Client: A phenylalanine on a helix of this target sits in the midst of my binder's contacts. The target is shikimate kinase from Flavobacteriaceae, and the design is a 65-residue minibinder.

The target sequence is: MKIFLCGYMGSGKSVVAKRLAEKLKFPLIDIDDQIALIEHKSIPEIFKSRGELFFRKRENQVLQDVLEDPASLLISLGGGTPCYANNLEMILNGKDSVLIYLKASVGFLTNRLASEKDTRPLISHLKSDEDLEDFIRKHLFERSYYYNQAHWKIPVEGKDIDSIVDEIIENLK

The starting design is: MSERYRRIYEAIVLFRKKGVSYDRAVRLVAEQFGLSKKNVKEIIDIDLSAESVEEFVEEVEKLLS

Backbone model:
């Protein structure tokens, strides 16, 4: 069984993935971390030295390897992973594969990301909360076409991590 | 009318599927449905958070009425 989590940055995807993997006793694979491990570079360093096309090709290769692995795995996707190449199609057509979208509003994401702005290259240059909200709105609009194709969509606002994890586990039954 | 709000939802979904940019989608929906760009931006925010078309219609009705 392969369980994939997707969502926009600031949705809490990594924390949910860690807790869910612990409860299911599945190995956890973070796609971005796996790419960084293989390349011996941080994600920003890969983009700078090798470019986006190289990153997306490596991302697609890692995703293929995960889908071919016979083990049950929990996979945390990068925010862009579903949006490029045939990645979404591979996940949705995978045998015994489920894609879960952790859904949050523009306002929620803006508030969450305002405190993390300096550590995220895509938004670190934005000067005001209004500019951040506008960027998130436009960027999420474009990515939501891909996210909304997930098998399940789970709203995360107003829920603690354990409640989200329990909801996912219940739906797996 | 909920039928009008369903057509707005369908237009937004179609524009996303066709890869229409956010700014162009705002202009097209505003023009097609006789809405201000401000209202269309708020309607798209509802679309991005709504769990169903029924929730979308309810929230848009609250916004515009």
């Amino acid at each position: 069984m392969k369980i994939f989590l997707c969502g926009y940055m600031g949705s809490g995807k990594s924390v949910v993935a860690k807790r869910l993997a612990e409860k299911l006793k599945f190995p956890l694979i973070d796609i971005d971390d796996q790419i960084a491990l293989i390349e011996h570079k941080s994600i920003p360093e890969i983009f700078k030295s090798r470019g986006e096309l190289f990153f997306r090709k490596r991302e697609n290769q890692v995703l293929q390897d995960v889908l071919e692995d016979p083990a049950s795995l929990l996979i945390s996707l990068g925010g862009g992973t579903p949006c490029y190449a045939n990645n979404l199609e591979m996940i949705l057509n995978g045998k015994d594969s489920v894609l879960i979208y952790l859904k949050a509003s523009v306002g929620f994401l803006t508030n969450r990301l305002a405190s993390e702005k300096d550590t995220r290259p895509l938004i670190s240059h934005l000067k005001s909360d209004e500019d951040l909200e506008d960027f998130i709105r436009k960027h999420l609009f474009e990515r939501s076409y891909y996210y909304n194709q997930a098998h399940w969509k789970i709203p995360v606002e107003g829920k603690d991590i354990d409640s989200i994890v329990d909801e996912i586990i219940e739906n797996l039954k | 009318m909920s039928e009008r709000y369903r057509r707005i939802y369908e237009a937004i979904v179609l524009f996303r599927k066709k890869g229409v940019s956010y700014d162009r989608a705002v202009r097209l929906v505003a023009e097609q449905f006789g809405l201000s760009k401000k209202n269309v931006k708020e309607i798209i925010d509802i679309d991005l958070s709504a769990e169903s078309v029924e929730e979308f219609v309810e929230e848009v009705e609250k916004l515009l009425s």

What surrounds that ring?

Consultant: Every structure and outcome here is a computed prediction, untested by experiment. The ring is the target's F141, and binder residues R16, Y22, A25, I44 and L48 gather around it. Nearby, the binder's D45 and D23 form salt bridges with the target's R137 and K138, respectively. A binder loop reaches the target's strand residues K103 and P155.

Client: Call the best design so far the parent, with each variant made from it. Can D to E at position 47 be regarded as beneficial?

Consultant: Yes, it is predicted to be highly beneficial, and this variant becomes the parent. D47, on helix 3, only grazes the target's K103, and E47 has no lasting target contact, so the contacts don't explain the gain. Glutamate generally suits helices better than aspartate, which may contribute.

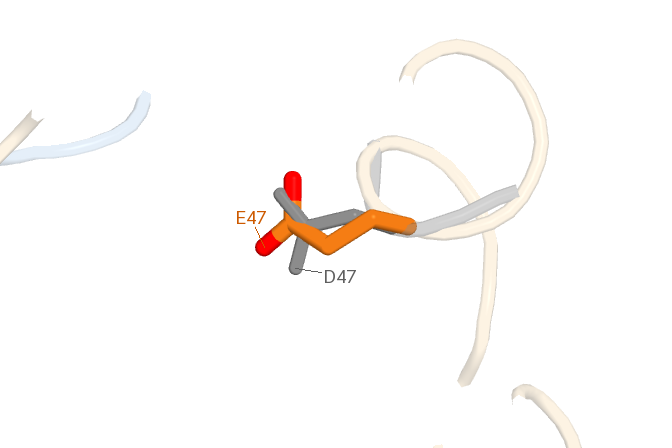
D to E at position 47 is shown with the old side chain gray and the new one orange; target residues, blue in close-ups, are too distant to appear here. These views use one predicted model apiece and draw its polar contacts as dashes; the discussion ignores those that don't recur across predictions.

Client: Classify the effect of K to L at position 17 on binding.

Consultant: Sharply decreased, in the prediction, so the parent keeps K17. Both side chains rest against the target's Y145 from helix 1, leaving no lost contact to blame. Perhaps a branched, wholly nonpolar side chain suits this spot poorly.

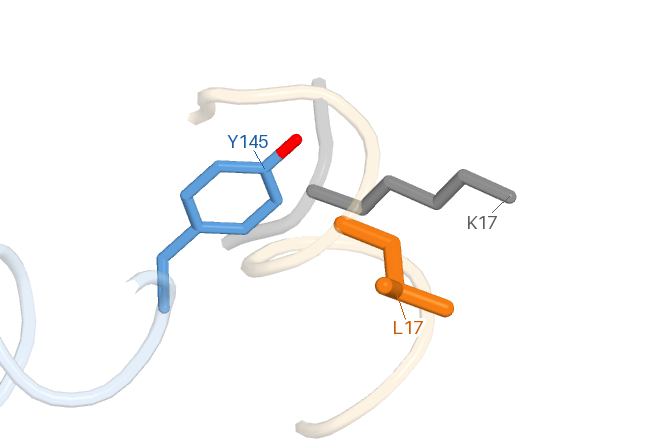
K to L at position 17 is shown beside the target's Y145.

Client: What would you expect from V to I at position 20?

Consultant: Expect roughly unchanged binding, and V20 stays. This loop residue only brushes the target's F141 in either form, so the extra carbon apparently reaches nothing useful.

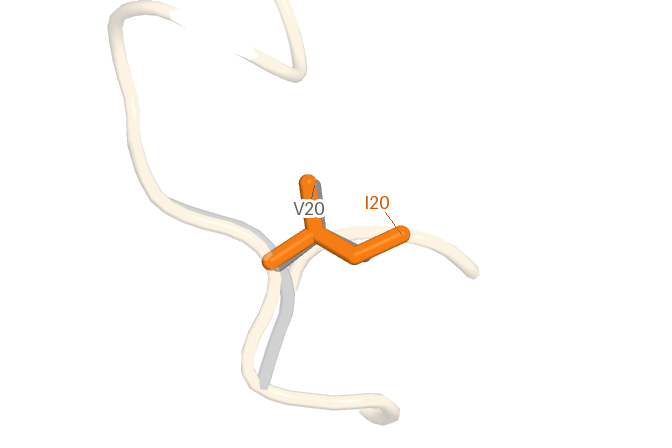
V to I at position 20 is shown with no target residue near enough to draw.

Client: Is E to D at position 51 likely to make the binder stickier?

Consultant: No, predicted binding is about the same, and the parent stands. E51, in the loop after helix 3, lies against the target's P155. The shorter aspartate gives that up for a salt bridge with the target's K103, in what seems an even trade.

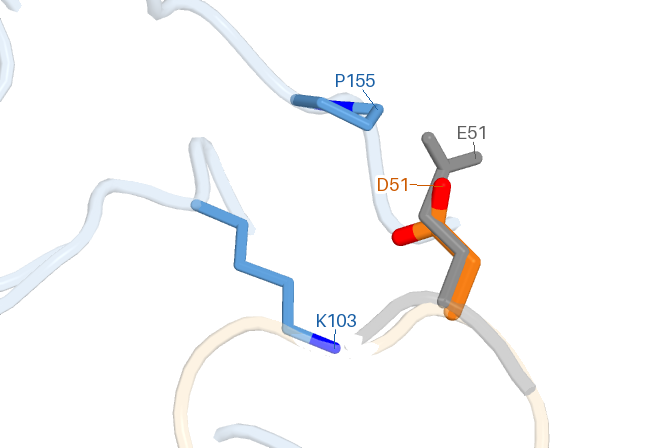
E to D at position 51 is shown with the target's K103 and P155.

Client: Does R to W at position 16 make a better or a worse binder?

Consultant: A far worse binder, by prediction, so the substitution is dropped. From helix 1, R16 lies against the target's F141 and Y145 and hydrogen bonds to S144 and the backbone of F141. With tryptophan, the binder cannot be placed on the target with confidence. The rigid, bulky ring may not fit where a flexible chain does.

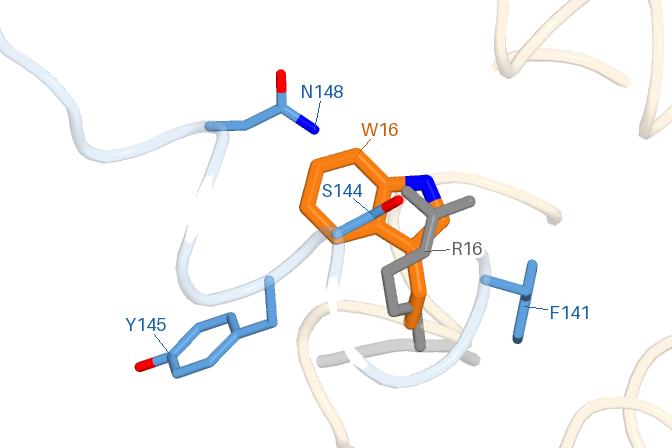
R to W at position 16 is shown with the target's F141, S144, Y145 and N148.

Client: Can K to S at position 17 be considered beneficial for engaging the target?

Consultant: No, it is predicted to be inconsequential, and K17 remains. Serine still meets the target's Y145, though the binder's R16 loses its hydrogen bond to the target's F141 backbone. Since serine is tolerated and leucine is not, polarity may matter more here than charge or length.

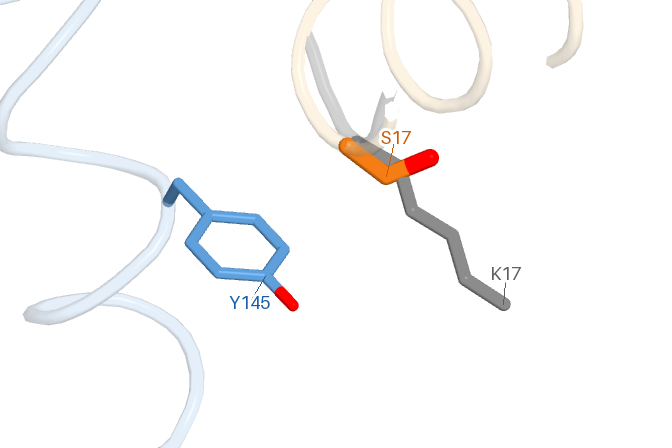
K to S at position 17 is shown beside the target's Y145.

Client: How would you classify K to R at position 62?

Consultant: Computed binding is essentially unchanged, so the parent is kept. Neither residue makes sustained contact with the target from helix 4, and the positive charge is preserved.

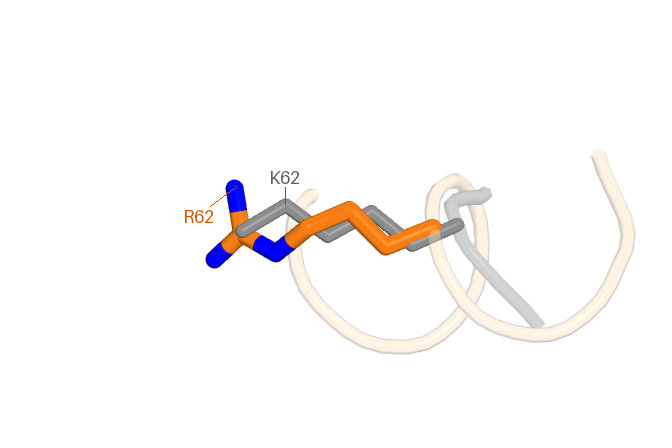
K to R at position 62 is shown with no target residue within drawing range.

Client: What should I expect from A to F at position 50?

Consultant: Expect weaker binding, so A50 stays. This loop residue hydrogen bonds to the target's K103 through its backbone, and phenylalanine keeps that bond. The ring gains no contact, and might instead be awkward for the loop to accommodate.

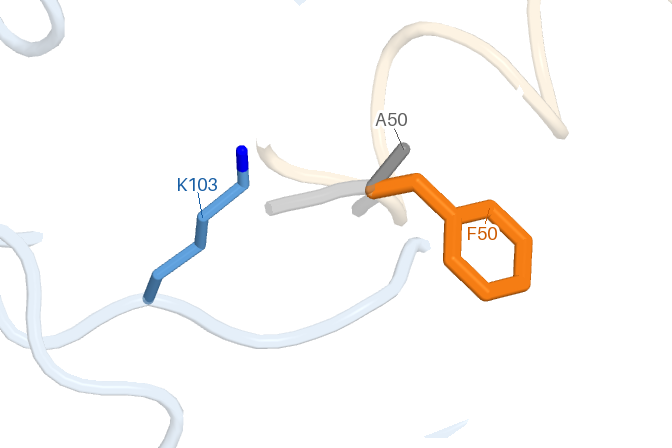
A to F at position 50 is shown beside the target's K103.

Client: Is D to E at position 45 likely to make it stickier?

Consultant: No, it is predicted to be much less sticky, and the parent retains D45. From helix 3, aspartate nestles against the target's V106 and R137 and forms a salt bridge with the latter. Glutamate keeps the bridge and the V106 contact but loses the packing against R137, while the binder's S49 leaves the target's S105. The added length probably disturbs a close fit.

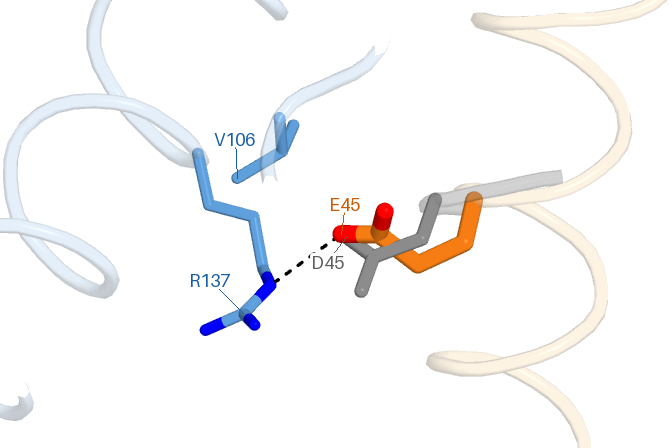
D to E at position 45 is shown with the target's V106 and R137.

Client: Is the binder better or worse with L to F at position 48?

Consultant: Worse, as modelled, so L48 is kept. Leucine, on helix 3, touches the target's L140, while phenylalanine also reaches its V106 and F141. Wider contact need not mean a better fit, and the ring may crowd this parent's interface.

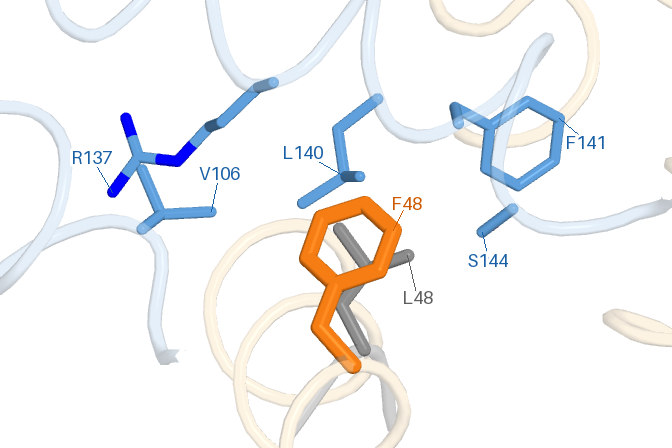
L to F at position 48 is shown with the target's V106, R137, L140, F141 and S144.

Client: Can R to Q at position 16 be regarded as beneficial?

Consultant: Yes, the prediction is beneficial, and this variant becomes the parent, carrying E47 along. Glutamine stays against the target's F141 but gives up arginine's hydrogen bonds and its contact with Y145. The binder's V13 now meets that tyrosine. A smaller, flexible side chain may let helix 1 settle more comfortably against the aromatic pair.

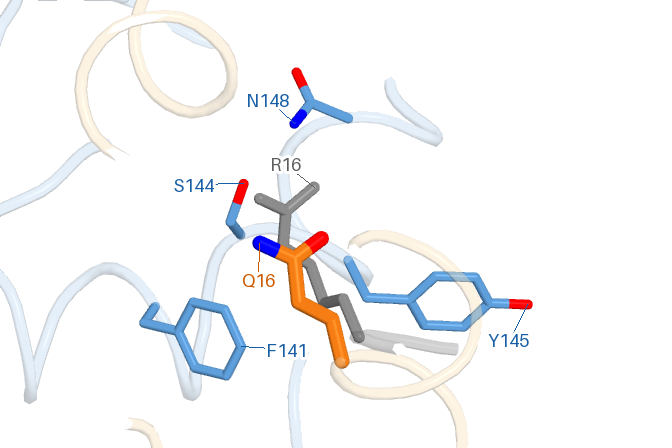
R to Q at position 16 is shown with the target's F141, S144, Y145 and N148.

Client: Classify V to Y at position 20 as increasing binding, decreasing it or leaving it unchanged.

Consultant: Predicted binding is about unchanged, and V20 remains. Even a large aromatic side chain only skims the target's F141, suggesting that this loop position is poorly placed to add packing.

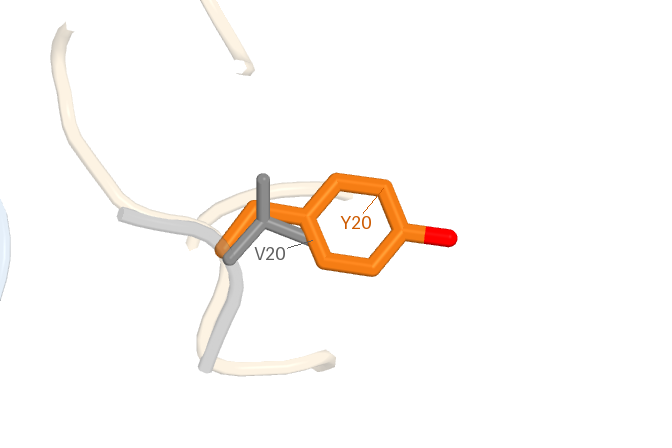
V to Y at position 20 is shown with no target residue close enough to appear.

Client: What would you expect with I to K at position 12?

Consultant: Expect much weaker binding, so the parent keeps I12. Isoleucine, on helix 1, hardly reaches the target's F141, whereas lysine lies against it. The binder's Q16 also gains contact with the target's Y145 and hydrogen bonds to S144 and the F141 backbone. These gains don't explain the loss. Possibly isoleucine supports the binder's core, or a charge is costly beside the nonpolar ring.

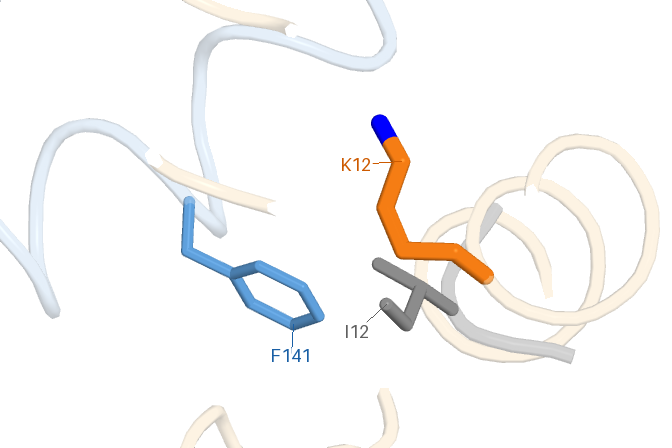
I to K at position 12 is shown beside the target's F141.

Client: Would V to I at position 53 make the binder stickier?

Consultant: No, modelled binding is much the same, and the parent stands. This is a conservative substitution on helix 4, where neither side chain has a persistent partner on the target.

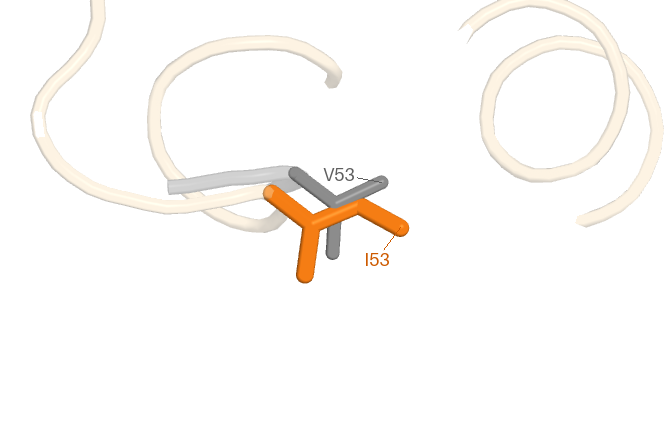
V to I at position 53 is shown with no target residue near enough to include.

Client: Assess whether E to M at position 51 gives a better or a worse binder.

Consultant: A better binder, by prediction, and M51 joins Q16 and E47 in the new parent. Glutamate touches only the target's P155, while methionine lies against K103, K153 and P155. Its flexible, nonpolar chain plausibly suits the surface formed by the proline ring and the lysines' hydrocarbon stems.

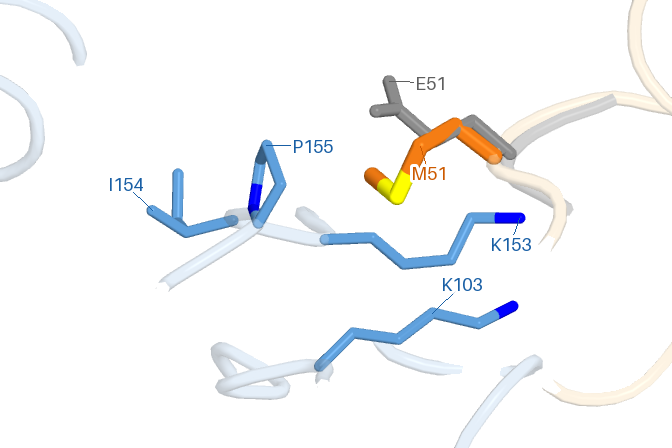
E to M at position 51 is shown with the target's K103, K153, I154 and P155.

Client: Is D to E at position 23 beneficial?

Consultant: No, it is computed to be inconsequential, so D23 stays. Both acids form a salt bridge from helix 2 to the target's K138, and glutamate adds some packing against it. This pairing seems more forgiving of length than the one at binder position 45.

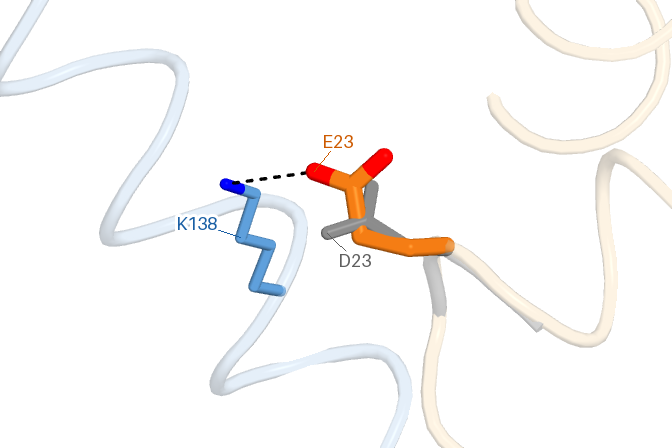
D to E at position 23 is shown beside the target's K138.

Client: On the present parent, how would you classify L to F at position 48?

Consultant: Roughly unchanged in predicted binding, so L48 remains. Leucine touches the target's L140, and phenylalanine adds V106, R137, F141 and S144. The earlier penalty is gone, but the parent has since acquired both Q16 and M51, so neither can be singled out as the reason.

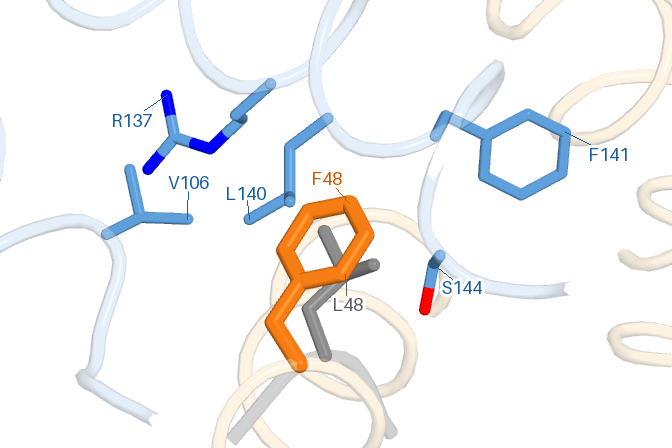
L to F at position 48 is shown among the target's V106, R137, L140, F141 and S144.

Client: What would you expect if D to Q at position 45 were applied?

Consultant: Expect far weaker binding, and D45 is retained. The neutral amide loses both the salt bridge and the packing with the target's R137. The binder shifts on the target, and Q45 lands against the target's E52 instead. Together with the glutamate variant, this suggests that both charge and short reach matter here.

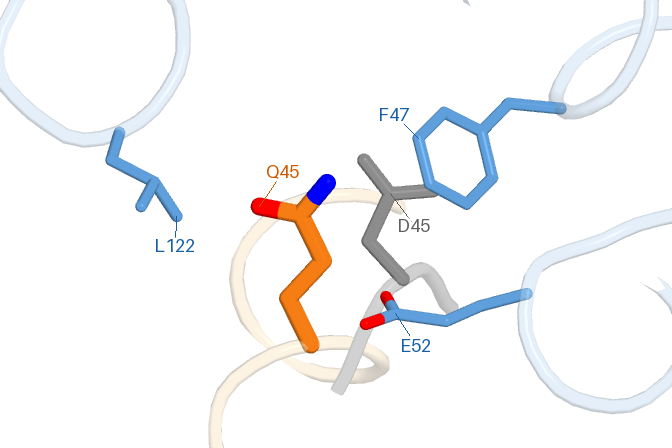
D to Q at position 45 is shown with the old binder laid onto the new pose, near the target's F47, E52 and L122.

Client: Is A to T at position 25 likely to make it stickier?

Consultant: No, expected binding is comparable, and A25 stays. Both residues sit against the target's F141 from helix 2. There appears to be room for threonine, but little to gain from it.

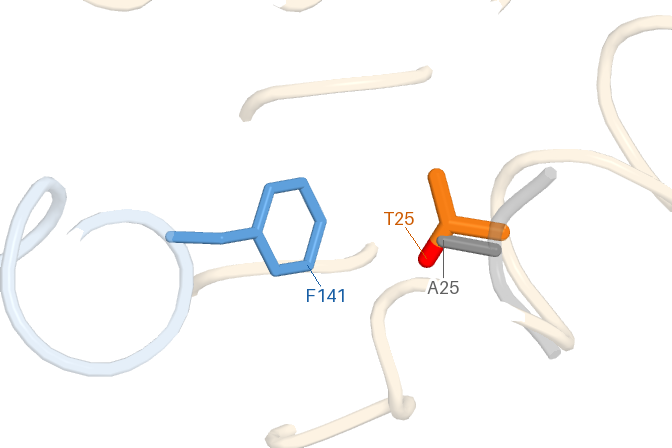
A to T at position 25 is shown beside the target's F141.

Client: Which design comes out best overall?

Consultant: The one combining D to E at position 47, R to Q at position 16 and E to M at position 51. It is predicted to be far better than the start, and its interface is modelled with confidence.

Its sequence is: MSERYRRIYEAIVLFQKKGVSYDRAVRLVAEQFGLSKKNVKEIIDIELSAMSVEEFVEEVEKLLS

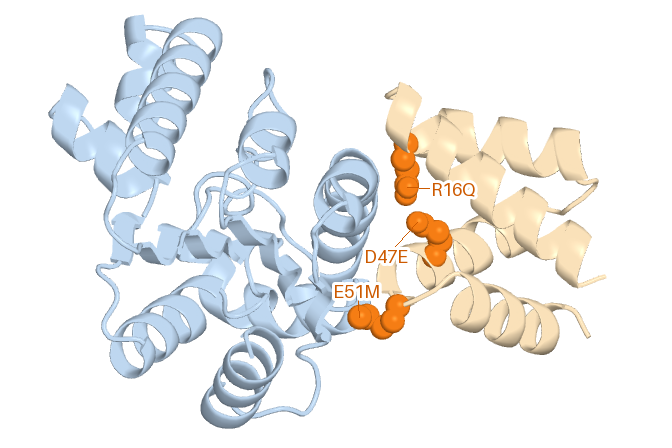
The whole final complex is shown with the target pale blue, the binder pale orange and the side chains that differ from the start as orange spheres.

Client: What does this target want from a binder?

Consultant: The predictions favor enclosing the target's F141 with the binder's Q16, Y22, A25 and I44, while binder residues V13 and K17 cover the target's Y145. Position 16 does best with glutamine, and position 17 accepts polar lysine or serine. Leucine suffices at position 48 against the target's L140, where phenylalanine is neutral or harmful depending on the parent.

They also favor a short acid at position 45 for the target's R137, whereas either acid serves at position 23 for its K138. In the binder's loop, they favor small A50, whose backbone bonds to the target's K103, and flexible, nonpolar M51 across the target's K103, K153 and P155. Glutamate is preferred at position 47 despite having no steady partner.

The predictions argue against lengthening or neutralizing the binder's D45, and against tryptophan at 16, phenylalanine at 50, leucine at 17 and lysine at 12. Extra contacts alone are a poor guide, since some variants gain them and still lose predicted binding.